# Side-chain requirements of a minibinder against a STAS domain-containing protein

## The starting design and its pose

The starting design was a helical minibinder of 78 residues, modelled with its first and third helices lying against a STAS domain-containing protein from an Anaerolineae bacterium. All structures and binding effects described here came from computational prediction rather than measurement.

Target sequence: MPINIERLEPGIFRAECIGQLTIEDILARMREITALAEKSGDANWVLLADLTQSNKIPFDMKTLTNSANAAKSAAGYIFVNAPYVGQVIGNMLDKLSAKKFSFADSMEDGLAQAHGILAEFVSTNQ

Starting binder sequence: DEEDEEIAEKILEILEDMKKEMKEQIKFMSKNGGGGASAAIKILRKMFKVLTKIIKALKAGKIDEAYDLINELLELLQ

A model of the two together, with the target as the first chain:
């Protein structure tokens, strides 16, 4: 599968993004994460989108923004090892959506950011 | 409308910076590139033209047109 979901910790998911990504795959994986979070009892979560092996990232800013906002339990999104085009898309999503989008150069840095984002989201939205 | 203007303002800053960087890159490659650089310069000039159209569409409040053009630009980047 081009996007593989793993729950790393309570409230923290990793999406391993491989090859040419599609809007349909992204939406399907957003639904998968939401379902896993509910099943696991994660009231809020952060997604680490690992773009190390990505080749093509689709652009549909309206759909991506709506999907990010619709995930009410999502505290934020971190693009790990994003190529330039991923950085452009992520910056636009950060400006346009109600959710935080940020960047990390490693999974270790991404995990540290995820903890901070999750804590801040819970304290701000309670 | 007001929502479209806010969206345009948020995106324009990103795109104006990208336009500035592309102009500088084209200038450097035009002065420093050999024959191999001409293909890369041609692509950058095409991207610059698309980027200019995006900025024009955003300033005119034509948000849906701008999104279609941004998709075209991002395809050229990939």

Helix 1 of the binder followed a largely hydrophobic helical surface of the target. Binder I7 and I11 rested on target L96, binder I14 lay against target N91, M92 and K95, and binder M18 met target V88. Binder K10 lay along target K95 and formed a hydrogen bond to its backbone.

Helix 3 spanned this surface and a neighbouring target loop. Binder L74 sat among target F59, V85, V88 and I89, while binder Y67, I70 and N71 met target M61, M92 and F59, respectively. Near the C terminus, binder E75 formed a salt bridge with target K56, binder L77 covered target Y84 and V85, and binder Q78 hydrogen-bonded to the backbone of target I57. Each mutant was made from, and compared with, the best design available at that point, termed the parent.

## The backbone hydrogen bonds and the end of helix 3

Within the binder, the K10D mutation decreased the predicted affinity for the target. The lysine in helix 1 had supplied both packing against target K95 and a hydrogen bond to its backbone. Aspartate is much shorter and its charged side chain cannot donate a hydrogen bond, so it probably could do neither job. The mutant could not be placed reliably on the target, and K10 was kept.

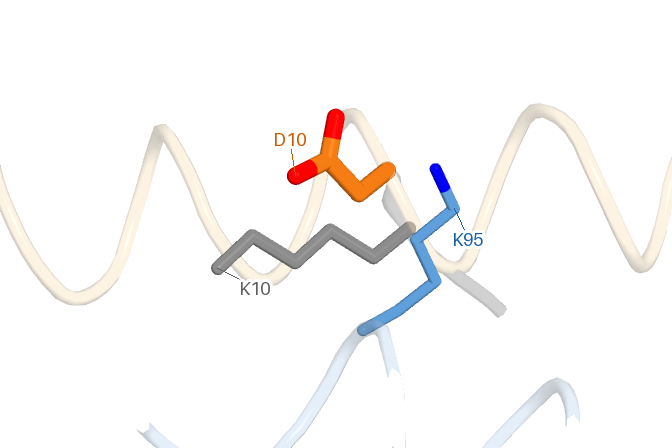
Binder mutation K10D beside target K95, with the old side chain in gray, the new one in orange and the target residue in blue. Dashes in these pictures mark polar contacts in a single prediction; the description keeps to bonds found in a majority of the models.

The Q78D mutant was compared with the parent, and its predicted binding was judged worse. The binder's terminal glutamine had rested against target K56 and V85 while bonding to the backbone of I57. Aspartate shortens the reach and replaces the amide with a charged group, which may suit that backbone poorly. No dependable pose emerged to confirm this, and the mutation was dropped.

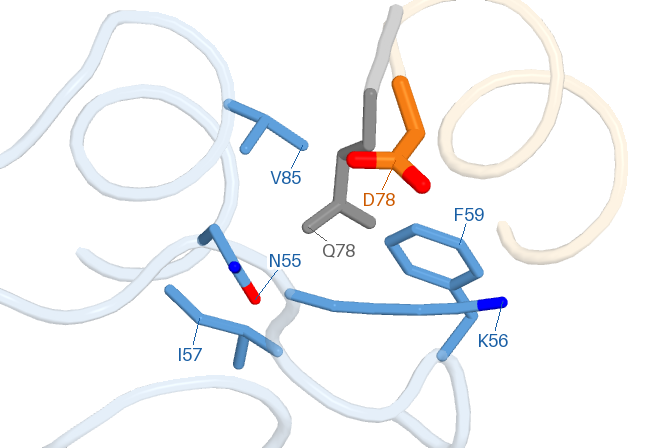
Q78D at the binder's C terminus, with target N55, K56, I57, F59 and V85.

L77M strengthened modelled binding to the target. Near the end of helix 3, leucine had contacted target Y84 and V85, whereas methionine contacted only Y84, so the contacts alone did not explain the gain. A flexible, sulfur-containing side chain may simply have fitted the aromatic ring better. The L77M mutant became the parent.

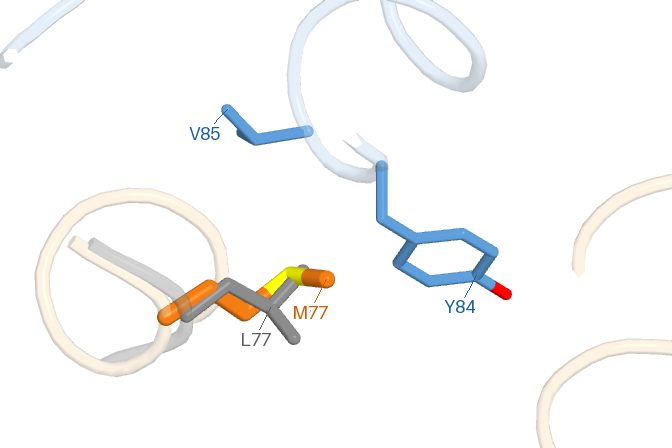
Binder mutation L77M next to target Y84 and V85.

What N71L produced was much weaker predicted binding. Asparagine at this helix 3 position had lain against target F59, and the leucine mutant had no well-defined placement. Although leucine might seem a natural partner for phenylalanine, the result suggested that a flat or polar group mattered more here than hydrophobicity. N71 was retained.

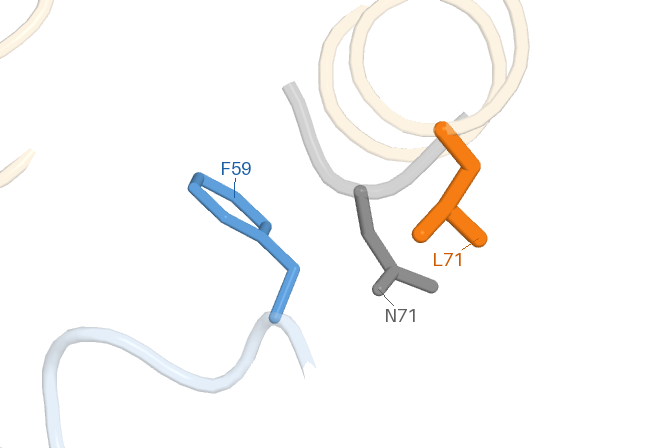
Binder mutation N71L and target F59.

The Q78N mutation sharply decreased the binder's computed affinity. In the parent, glutamine contacted target K56, I57 and V85 and hydrogen-bonded to the I57 backbone. Asparagine keeps the amide but is one methylene shorter, and may have held it out of reach of that backbone. The mutant's pose was too uncertain to check this, and the parent stood.

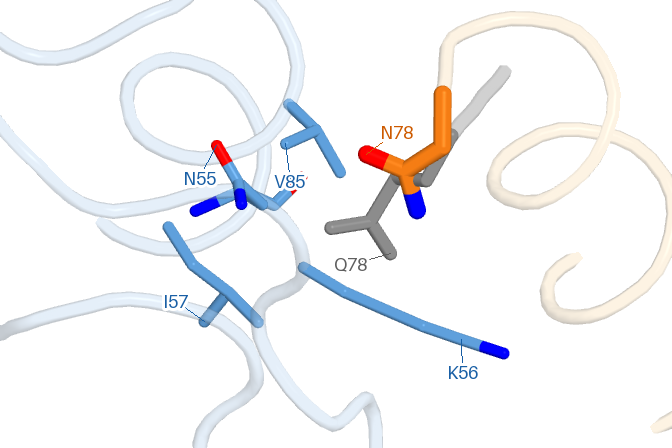
Binder mutation Q78N among target N55, K56, I57 and V85.

## The surfaces around target Y84, F59 and K62

When the E21H mutant was set against the parent, its modelled binding was judged better. Glutamate in helix 1 had only grazed target Y84, and histidine made no persistent contact with the target, but binder M77 now reached target V85. The benefit may therefore have been indirect, perhaps arising from the removal of a charge beside a hydrophobic patch. E21H was carried forward with L77M.

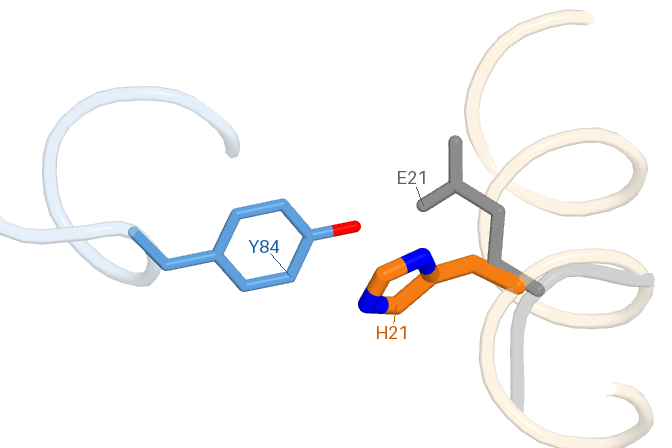
Binder mutation E21H near target Y84.

Y67L greatly weakened predicted binding. In the parent, this helix 3 tyrosine spread across target F59, M61 and K62, of which leucine retained only M61. An added contact between binder L74 and target V88 did not compensate. The broad ring apparently covered a surface that a smaller aliphatic group could not, and Y67 stayed.

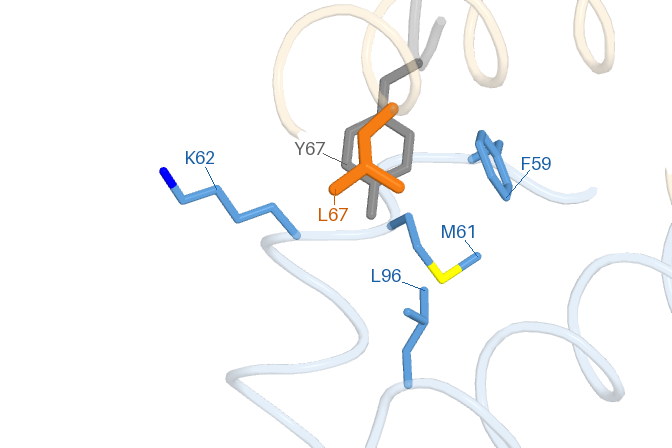
Binder mutation Y67L with target F59, M61, K62 and L96.

The result of N71D was far weaker computed binding. The parent's contact with target F59 could not be followed in the mutant, which gave no trustworthy pose. Because aspartate is almost the same size as asparagine, the likely cause was its negative charge, poorly suited to an aromatic surface and possibly repelled by target D60. The mutation was discarded.

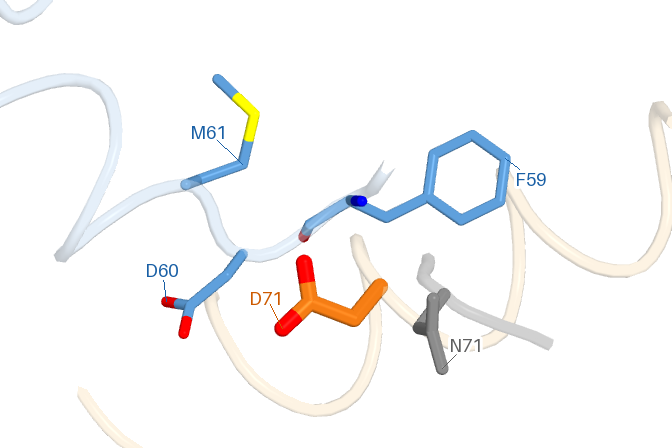
Binder mutation N71D alongside target F59, D60 and M61.

Within helix 3, the D64S mutation greatly lowered the expected affinity. Aspartate had formed a salt bridge with target K62 in the parent, whereas serine had no lasting contact with the target. Loss of the charge pair was the simplest explanation, and D64 was kept.

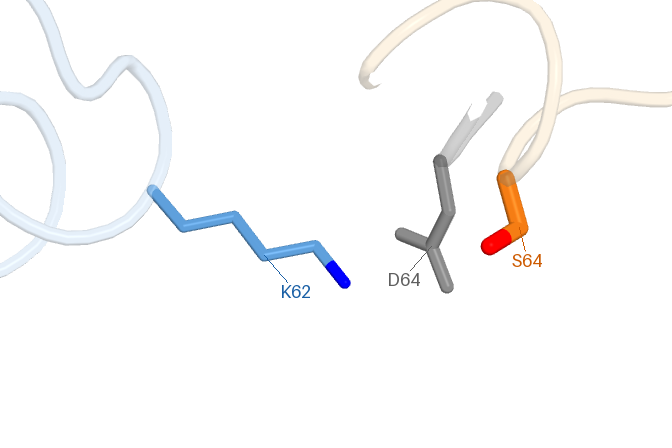
Binder mutation D64S and target K62.

The M18V mutant was assessed against the parent, and its predicted binding was better. Methionine in helix 1 had touched target Y84 and V88, and valine kept only V88. However, binder H21 now settled against target Y84, and binder L74 gained contact with target V88. The smaller side chain plausibly allowed its neighbours to sit closer to the target. M18V joined E21H and L77M in the parent.

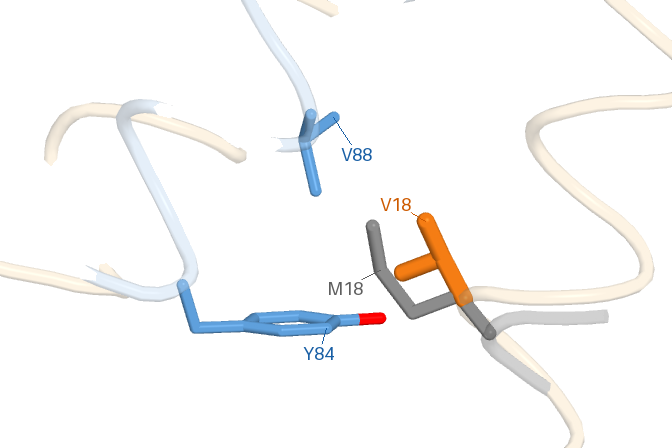
Binder mutation M18V beside target Y84 and V88.

## The outer edges of the interface

Q78I left modelled binding essentially unchanged. Isoleucine only brushed target K56, giving up the terminal glutamine's packing and its hydrogen bond to target I57. Meanwhile, binder I11 gained contact with target M92, and binder Y67 with target F59, which may have offset the loss. The hydrogen bond thus appeared dispensable, and the earlier aspartate and asparagine may also have paid for poorly satisfied polar groups. With no clear gain, the parent kept Q78.

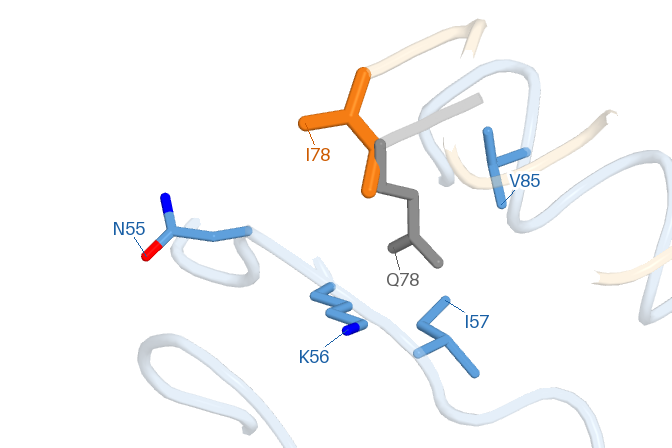
Binder mutation Q78I with target N55, K56, I57 and V85.

What D64Y produced was weaker predicted binding. The salt bridge to target K62 disappeared, the new tyrosine found no stable partner on the target, and binder Y67 also lost its contact with K62. Aromatic bulk seemed to be no substitute for the negative charge, and the mutation was not adopted.

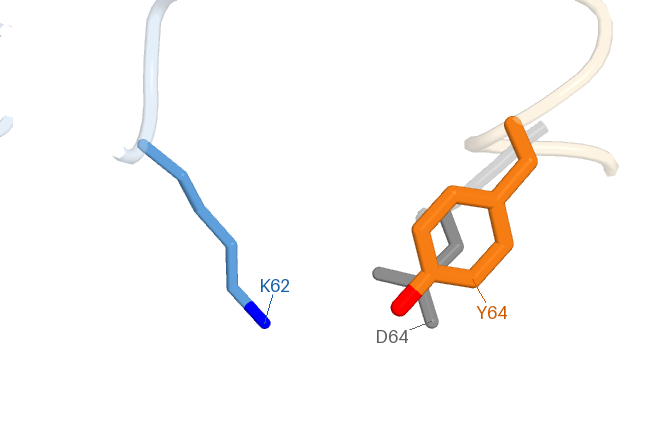
Binder mutation D64Y near target K62.

Near the start of helix 1, the I7V mutation increased the computed affinity for the target. By this stage isoleucine made only marginal contact with target L96, whereas valine sat properly against it. Valine retains the branched, hydrophobic character with one carbon fewer, which may have permitted a closer fit. I7V was added to the parent.

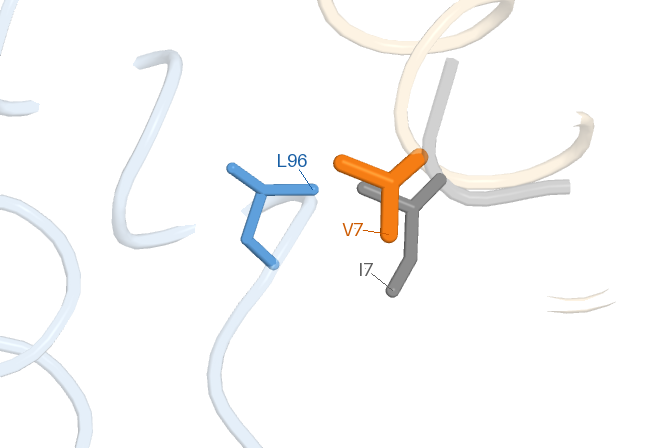
Binder mutation I7V and target L96.

## Target F59, K62 and the helix bearing M92 and K95

The N71Y mutant was compared with the new parent, and its predicted binding was judged about equivalent. Tyrosine lay against target F59 as asparagine had, and binder I11 gained contact with target M92. Both tolerated residues carry a flat, neutral group with some polarity, which may distinguish them from leucine and aspartate. The parent retained N71.

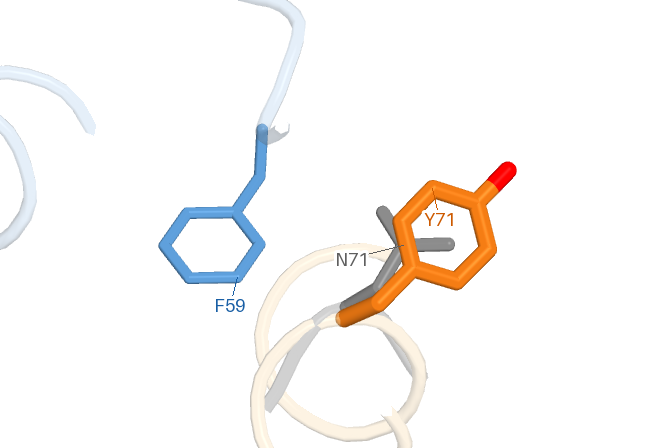
Binder mutation N71Y beside target F59.

K10W severely weakened modelled binding. The parent's lysine lay against target K95 and L96 and bonded to the K95 backbone, while the mutant yielded no reliable arrangement on the target. Taken with K10D, this suggested that the site required a long, flexible hydrogen-bond donor, which neither a short acid nor a rigid ring could imitate. K10 was again kept.

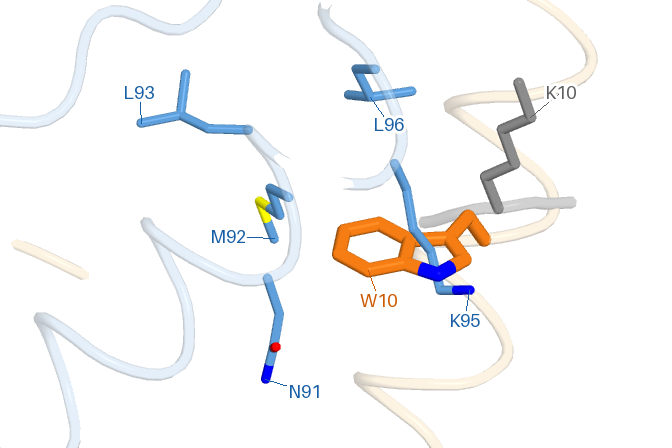
Binder mutation K10W, overlaid on the parent's pose, with target N91, M92, L93, K95 and L96.

D64T led to much weaker expected binding. Threonine lost the salt bridge to target K62 and made no consistent contact in its place, and binder Y67 again came away from K62. Serine, tyrosine and threonine differ in shape but all lack the charge, pointing to the carboxylate as the important feature. The parent was unchanged.

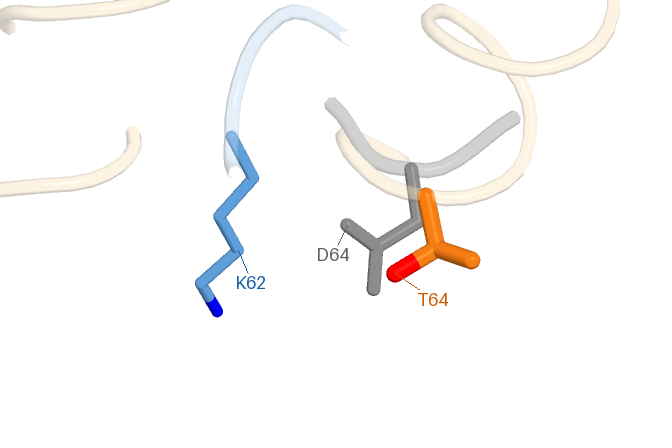
Binder mutation D64T next to target K62.

Within helix 1, the L15A mutation greatly decreased the predicted affinity. Leucine had only skimmed target M92, alanine made no sustained target contact, and binder K10 lost its contact with target L96. These small changes did not readily account for so large an effect. Leucine may have supported the packing of the binder's own helices, and it was retained.

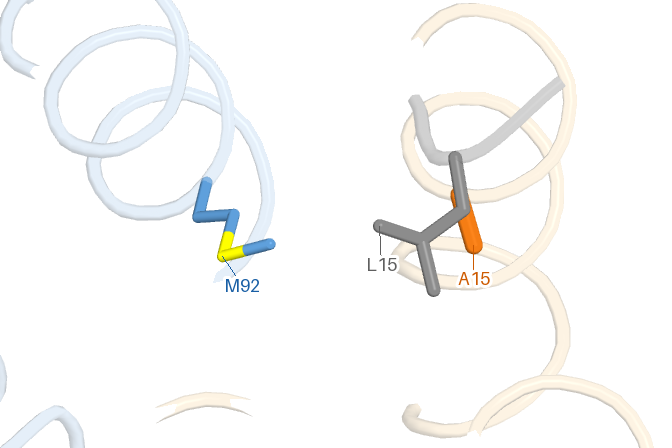
Binder mutation L15A near target M92.

## The assembled interface

The best design was I7V+M18V+E21H+L77M. Its predicted binding was far better than that of the starting design, and its interface was modelled with confidence.

Final binder sequence: DEEDEEVAEKILEILEDVKKHMKEQIKFMSKNGGGGASAAIKILRKMFKVLTKIIKALKAGKIDEAYDLINELLELMQ

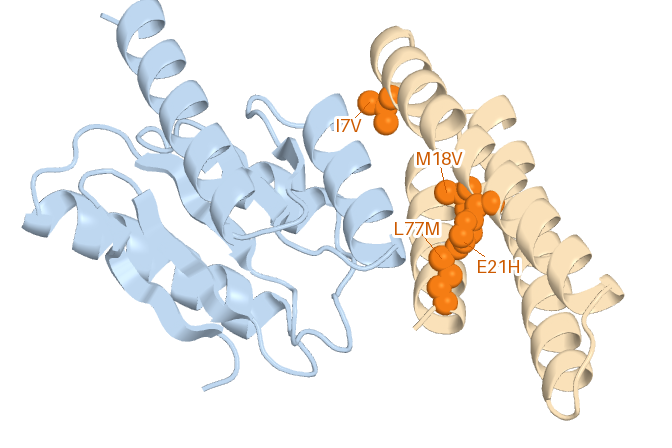
The whole final complex, with the target in pale blue, the binder in pale orange and the side chains that differ from the start as orange spheres.

The predictions favored a hydrophobic binder face bordered by specific polar contacts. In the final model, binder I11, I14, I70 and L74 covered the surface formed by target F59, V85, V88, I89, M92 and L96, while binder E13 and E75 paired with target K95 and K56, respectively. None of these binder positions was mutated, so their importance was inferred from the structure alone.

Among the binder positions tested, the predictions favored lysine at 10 for the backbone of target K95, a negative charge at 64 for target K62, a broad aromatic ring at 67, and leucine over alanine at 15. Compact valines suited positions 7 and 18, opposite target L96 and V88, and histidine at 21 and methionine at 77 suited the surroundings of target Y84. Binder position 71 accepted asparagine or tyrosine, and position 78 glutamine or isoleucine. The changes to avoid, on these predictions, were a short acid or bulky ring at 10, smaller side chains at 15 or 67, loss of the charge at 64, leucine or aspartate at 71, and a short polar residue at 78.